Designing a minibinder against a WXG100 family protein

The target is a WXG100 family type VII secretion protein from an unclassified Butyrivibrio, or possibly one domain of it. Its binding site is a long, mostly helical surface where aromatic and aliphatic side chains lie among charged ones, many of them acidic.

Target sequence: MDVIANNLPQFDGDIQDYDAGNKGLAQSFDQMVIHMNELNNMWEGEAHEQFKTTFNEDKLKTQQMLSDVLRVYNELKFAHSEYTNCENNVAGIVNDL

Starting binder, 89 residues: MSFAESLKKFVKALLKILGIDDPEIIEAIVDAFGFDEFDDLLAELTDEVKSEDEDEDAAKELIEKIEDKIDDLFEALKELLEEAAEEAD

A model of the two together, with the target as the first chain:
């Protein structure tokens, strides 16, 4: 964890940027789903059936990826909190000496 | 903002978490993902579906290309996410 240990303010900023990216990604995915549903309604035939199957599978893969992204965000937030607590505890010990 | 642009921003933020700060290296990695190709394929499929002279074989080919591309993208994204999770440990 070299980056985390050396620069907690930068790590916090990078986590904030990651969270903003996650929200933007989730919003654009919702718009993609709306667009794909519109295409699904315009269409008949073998290609339509293949599209329905593929889109449903890809939607599930994307939803799982977004869940993983959120889990990593929570892990990063926890790591930042633990390093911050450790830094504060050490500073308190030094100041009391 | 397009899905590809959202993915680019997300990957850039993830690379910074991993300690990659050089803008030229970040752009090279993002470009290697090929997110713009994914948008181009979706636009081609949309145009084919809306065409008055629909071509079933062309549409099937585009669907297969899109599936191959999204599988490649998500595999690469999973590897980056696993690296970030290891950095958090």

Binder helix 1 lies against target Tyr18 and Leu25, helix 3 covers the target from Met32 to Trp43, and helix 4 follows it from Glu46 to Leu76. All structures here are computed, and every statement about binding is inferred from them rather than measured. Each variant is made from, and compared with, the working design, meaning the best one so far.

1. Our calculations indicate that F74T strongly disfavors complex formation with the target. Phe74, on binder helix 4, rests against target Lys61, Thr62 and Met65, whereas threonine only grazes Lys61. A small, partly polar side chain probably leaves the methionine and the hydrocarbon stem of the lysine poorly covered. The starting binder remains the working design.

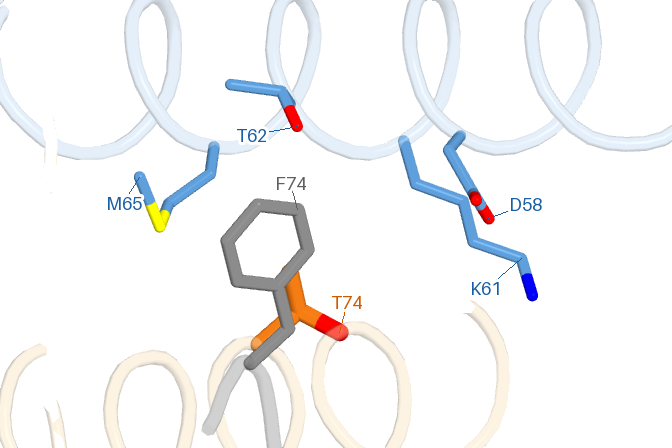
F74T is shown with the old side chain in gray, the new one in orange, and target Asp58, Lys61, Thr62 and Met65 in blue. In every panel, a dashed line is a polar contact in that particular model; a bond that most other predictions lack is treated as absent in the text.

2. Within the binder, the E64D/K78E change increases predicted affinity. Both positions lie on helix 4. Binder Glu64 hardly meets target Gln50, but the shorter aspartate hydrogen bonds to it. Binder Lys78 has no steady partner, while glutamate there lies against target Asp68 despite their like charges. The hydrogen bond may outweigh that repulsion, though neither mutation is tested alone. Both enter the working design.

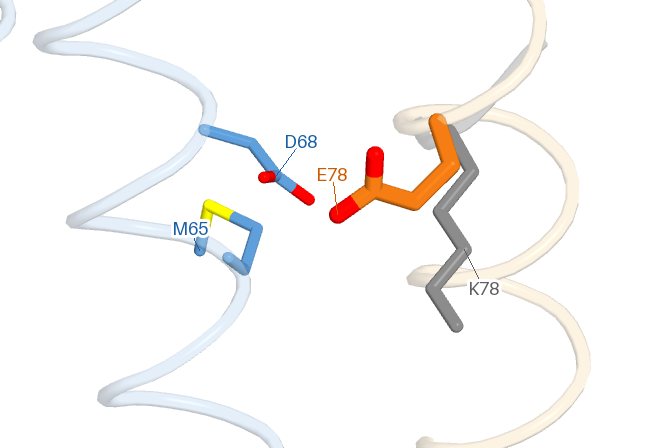
K78E is shown with target Met65 and Asp68.

3. The predicted change in binding for F74I is an increase. Isoleucine keeps the phenylalanine's contacts with target Lys61, Thr62 and Met65. Elsewhere, binder Ile17 reaches target Phe11, and binder Glu78 reaches target Met65. Read alongside the threonine result, this suggests that position 74 needs enough nonpolar bulk but no aromatic ring. F74I is carried forward.

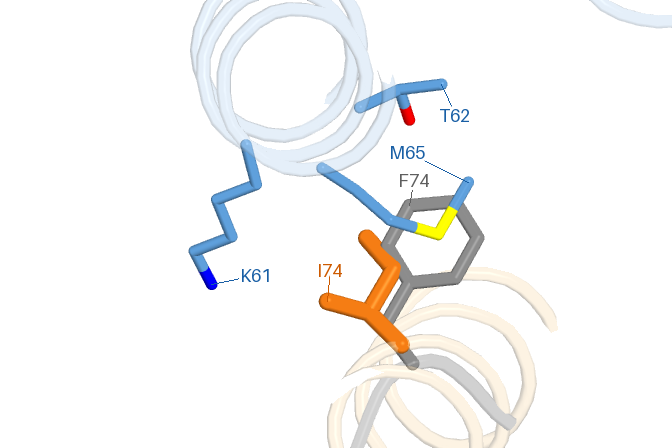
F74I is shown with target Lys61, Thr62 and Met65.

4. Calculations indicate that S6T/K60E strongly disfavors the complex. On binder helix 1, Thr6 keeps the serine's hydrogen bond to target Ser28 and adds packing against Gly24 and Ser28. On helix 4, Glu60 replaces a salt bridge to target Glu46 with a close pair of negative charges. Helix 1 also loses contacts with target Phe11, Ile15 and Gly21. The charge reversal is a likely cause, but it is not isolated. Neither mutation is kept.

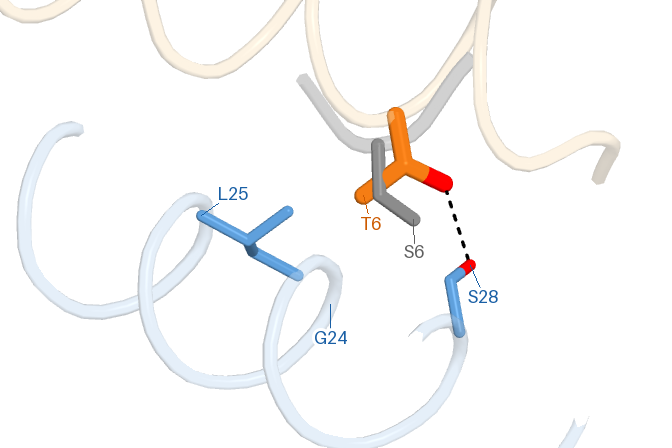
S6T is shown with target Gly24, Leu25 and Ser28.

5. The I17L change decreases the binder's modelled affinity. Leucine at this helix 1 position meets target Phe11, Asp14, Ile15 and Leu76, as isoleucine does, and adds Tyr18. Farther away, binder Ile74 loses target Met65. The local contacts do not explain the decline, although different branching might shift how the binder sits. Ile17 stays.

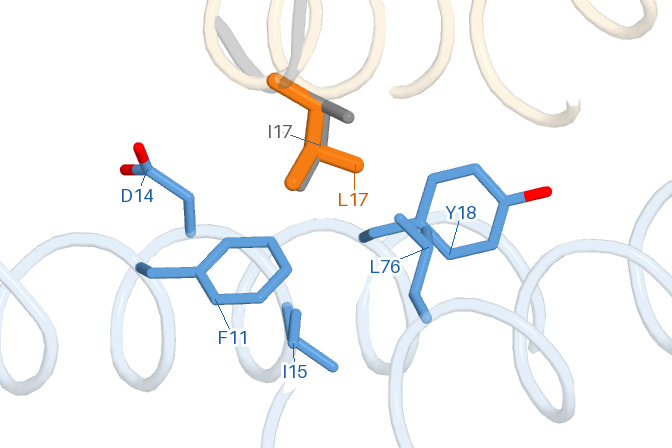
I17L is shown with target Phe11, Asp14, Ile15, Tyr18 and Leu76.

6. For L81H, the computed change in binding is a large decrease. Leu81, on binder helix 4, sits against target Asp68, Val69 and Val72. The histidine variant cannot be placed reliably on the target, so its contacts are unknown. A polar ring is plausibly a poor match for valines, which offer no side-chain hydrogen bonds. The working design keeps leucine.

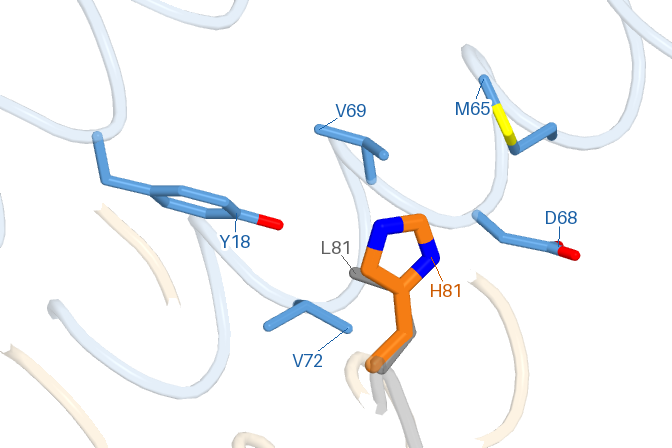
L81H is shown with target Tyr18, Met65, Asp68, Val69 and Val72.

7. Our calculations show F3W/A88I strongly disfavoring complex formation. On binder helix 1, Trp3 touches the same target residues as phenylalanine: Leu25, Ser28, Phe29, Met32 and Thr62. At the end of helix 4, Ile88 likewise keeps target Glu75 and Leu76. Binder Leu42 gains target His35, but binder Ile17 and Ile74 lose target Phe11 and Met65, respectively. Extra bulk at either position may disturb the fit elsewhere. Both mutations are dropped.

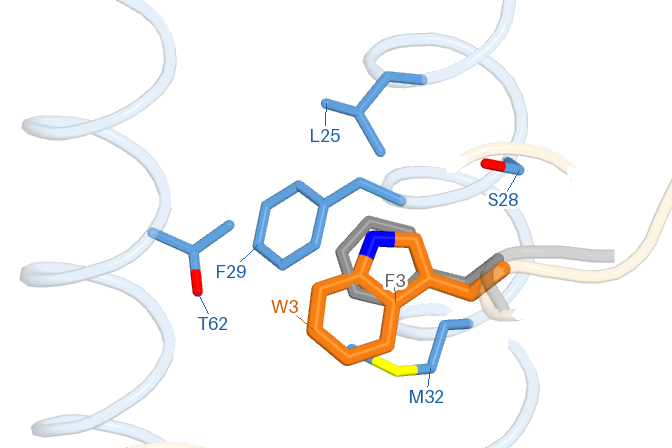
F3W is shown with target Leu25, Ser28, Phe29, Met32 and Thr62.

8. Within the binder, M1I/L14G greatly decreases expected affinity. Binder Met1 has no lasting target contact, while Leu14 on helix 1 leans on target Tyr18. No trustworthy arrangement of the complex emerges for this variant. Glycine removes a nonpolar side chain and tends to destabilize helices, making L14G the likelier cause, although the pair cannot be separated. Neither is retained.

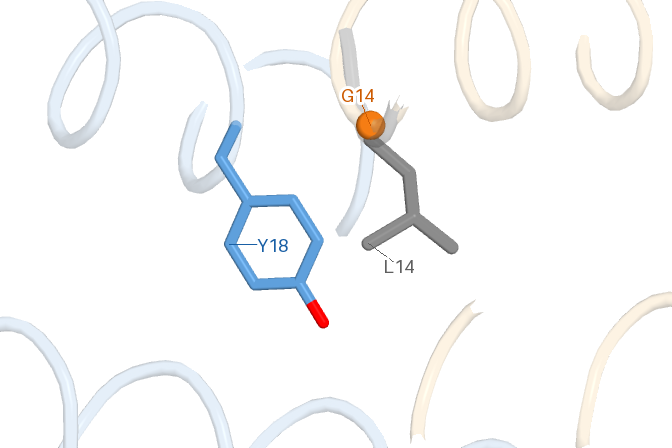
L14G is shown with target Tyr18.

9. The predicted effect of L18Q/I20P on binding is a decrease. Neither binder position, 18 on helix 1 or 20 in the following loop, steadily touches the target before or after mutation. Nearby Ile17, however, loses target Phe11 and Ile15. The effect is probably indirect, with a polar glutamine or a rigid proline altering the support for the end of the helix. The working design is unchanged.

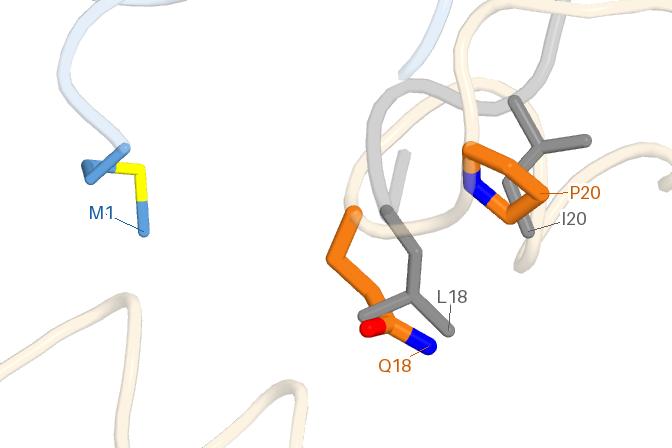
L18Q/I20P is shown with target Met1.

10. Calculations indicate that F3I/L81V strongly disfavors association with the target. Binder Ile3 retains only target Ser28, giving up Leu25, Phe29, Met32 and Thr62. Binder Val81 keeps target Asp68 and Val72 but loses Val69. Contacts elsewhere with target Phe11, Gly21 and Ala47 also disappear. Both smaller side chains seem to fall short of nonpolar partners, so either could contribute. The pair is discarded.

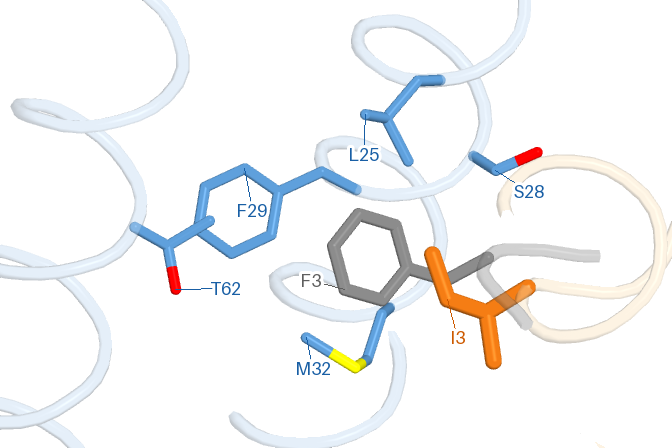
F3I is shown with target Leu25, Ser28, Phe29, Met32 and Thr62.

11. The I20M change does not appreciably alter predicted affinity. Like isoleucine, methionine in this binder loop finds no steady partner on the target. The position apparently accepts another nonpolar side chain, which does not settle whether proline causes the decline in variant 9. The working design keeps Ile20.

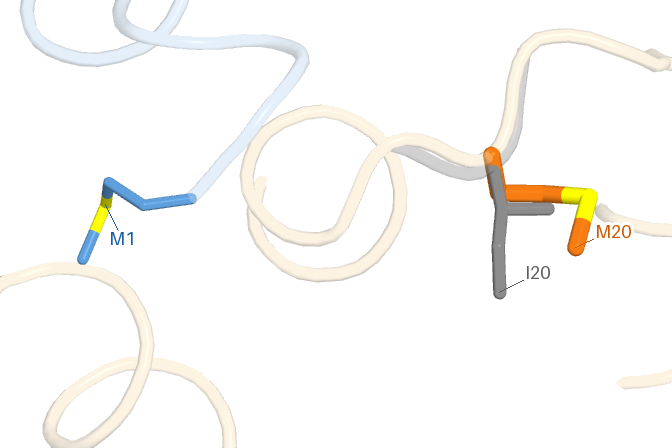
I20M is shown with target Met1.

12. For S6G/F38L, the modelled change in binding is a decrease. Binder Gly6 loses the serine's hydrogen bond to target Ser28 and only brushes that residue and Leu25. On binder helix 3, Leu38 fails to hold the phenylalanine's contact with target Met32. Binder Met1 picks up target Gly24, but contacts with target Phe11, Met42 and Met65 are lost elsewhere. Reduced packing at either position could be responsible, and neither mutation is kept.

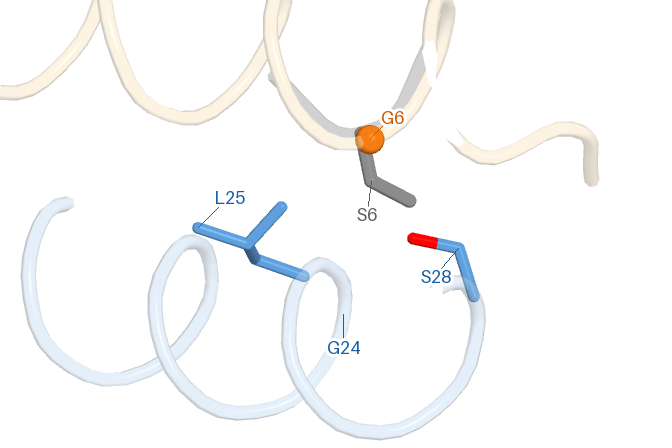
S6G is shown with target Gly24, Leu25 and Ser28.

13. Our calculations indicate that F10I/E67D favors complex formation. On binder helix 1, Ile10 keeps target Tyr18, Gly21 and Leu25 but releases Val69. Binder Ser6 trades its hydrogen bond with target Ser28 for one to the Leu25 backbone, and binder Phe3 exchanges packing on target Ser28 for a backbone hydrogen bond. On helix 4, Asp67 still touches target Thr54 and remains near Asp58, but is no longer close to Glu57. A reseated helix 1, reduced repulsion or both may explain the gain. Both mutations join the working design.

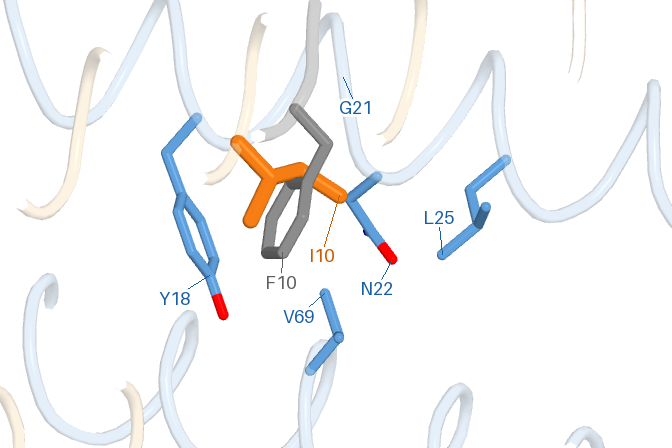
F10I is shown with target Tyr18, Gly21, Asn22, Leu25 and Val69.

14. Within the binder, K16R leaves computed affinity about the same. Lys16 on helix 1 touches target Asp14, and arginine adds salt bridges to both Asp14 and Asp17. Meanwhile, binder Glu54 loses its hydrogen bond to target Trp43. These changes may cancel, or the salt bridges may be worth little because water competes for the charges. Lys16 stays.

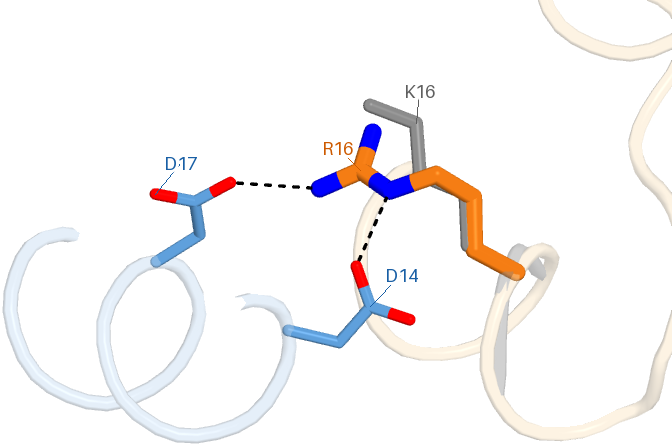
K16R is shown with target Asp14 and Asp17.

15. The predicted change in binding for A13K is a decrease. Lysine on binder helix 1 keeps the alanine's contacts with target Asp17 and Tyr18 and forms a salt bridge to Asp17. However, binder Phe3 and Ser6 lose backbone hydrogen bonds with target Ser28 and Gly24, respectively, and return to their earlier contacts with Ser28. The long side chain may shift the helix at a cost the salt bridge cannot repay. Ala13 is retained.

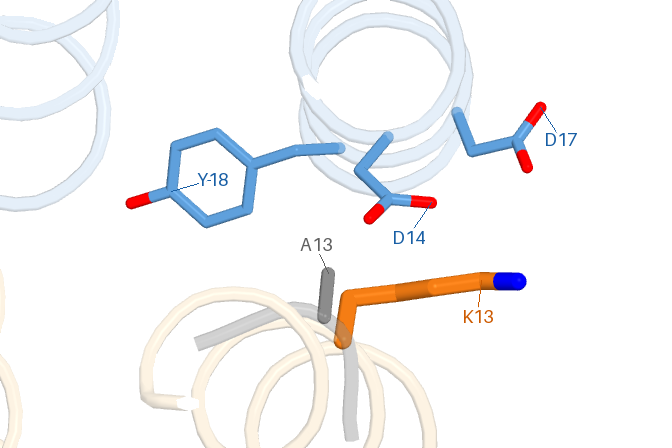
A13K is shown with target Asp14, Asp17 and Tyr18.

16. Calculations indicate that T46S/I70L is roughly neutral toward complex formation. On binder helix 3, Ser46 keeps target Leu39 but loses the threonine's hydrogen bond and packing with His35. On helix 4, Leu70 meets target Asp58 as isoleucine does. Binder Leu7 gains target Met65 and binder Asp67 forms a salt bridge with target Lys61, while binder Leu45 loses target Trp43. Gains and losses may balance, and neither mutation is adopted.

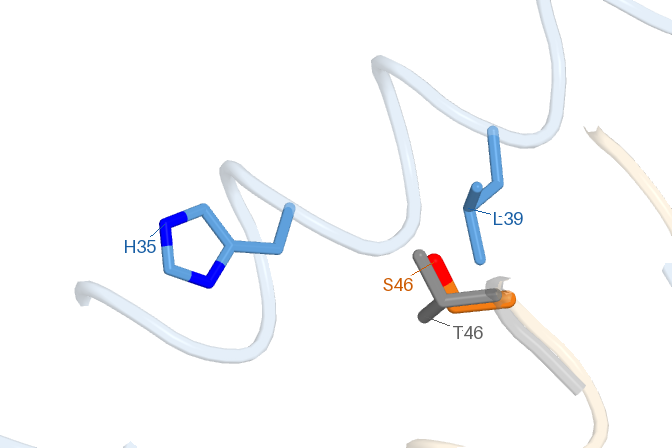
T46S is shown with target His35 and Leu39.

The best design overall is variant 13, which carries F10I/E64D/E67D/F74I/K78E. It is predicted to bind far better than the starting binder, and its interface is modelled with confidence.

Final sequence: MSFAESLKKIVKALLKILGIDDPEIIEAIVDAFGFDEFDDLLAELTDEVKSEDEDEDAAKELIDKIDDKIDDLIEALEELLEEAAEEAD

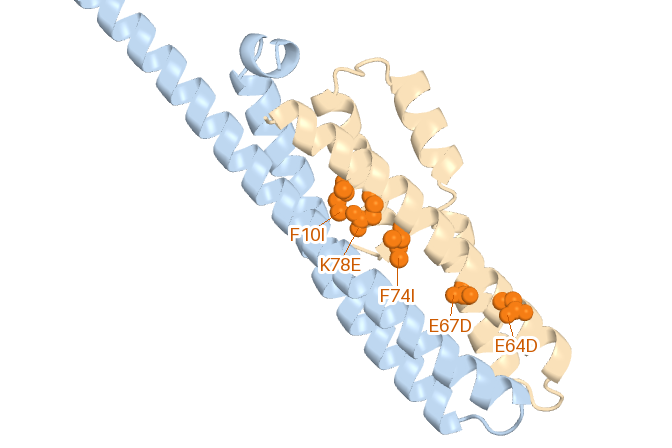
The final complex is shown with the target in pale blue, the binder in pale orange, and side chains that differ from the start as orange spheres.

The predictions favor a binder that lays closely sized nonpolar side chains along the target's helices. On helix 1, these are Phe3 against target Leu25, Phe29 and Met32, then Ile10, a small Ala13 and Leu14 around target Tyr18, and Ile17 against target Phe11 and Leu76. On helix 4, they are Ile74 against target Met65 and Leu81 against target Val69 and Val72. Binder Phe38, Leu42, Leu45, Val49 and Ile63 cover the region around target Met32, Trp43 and Phe51, though none is tested alone.

Among polar residues, the favored design has Ser6 bonding to the target backbone, Lys60 paired with target Glu46, and short aspartates at binder positions 64 and 67, all judged from paired mutations. The predictions argue against threonine at binder position 74, histidine at 81, leucine at 17 and lysine at 13. Less directly, they argue against resizing Phe3, placing glycine in helix 1, disturbing the end of that helix or reversing the charge at 60. Added salt bridges near target Asp14 and Asp17 bring no predicted gain, so preserving the fit along the whole interface appears to matter more.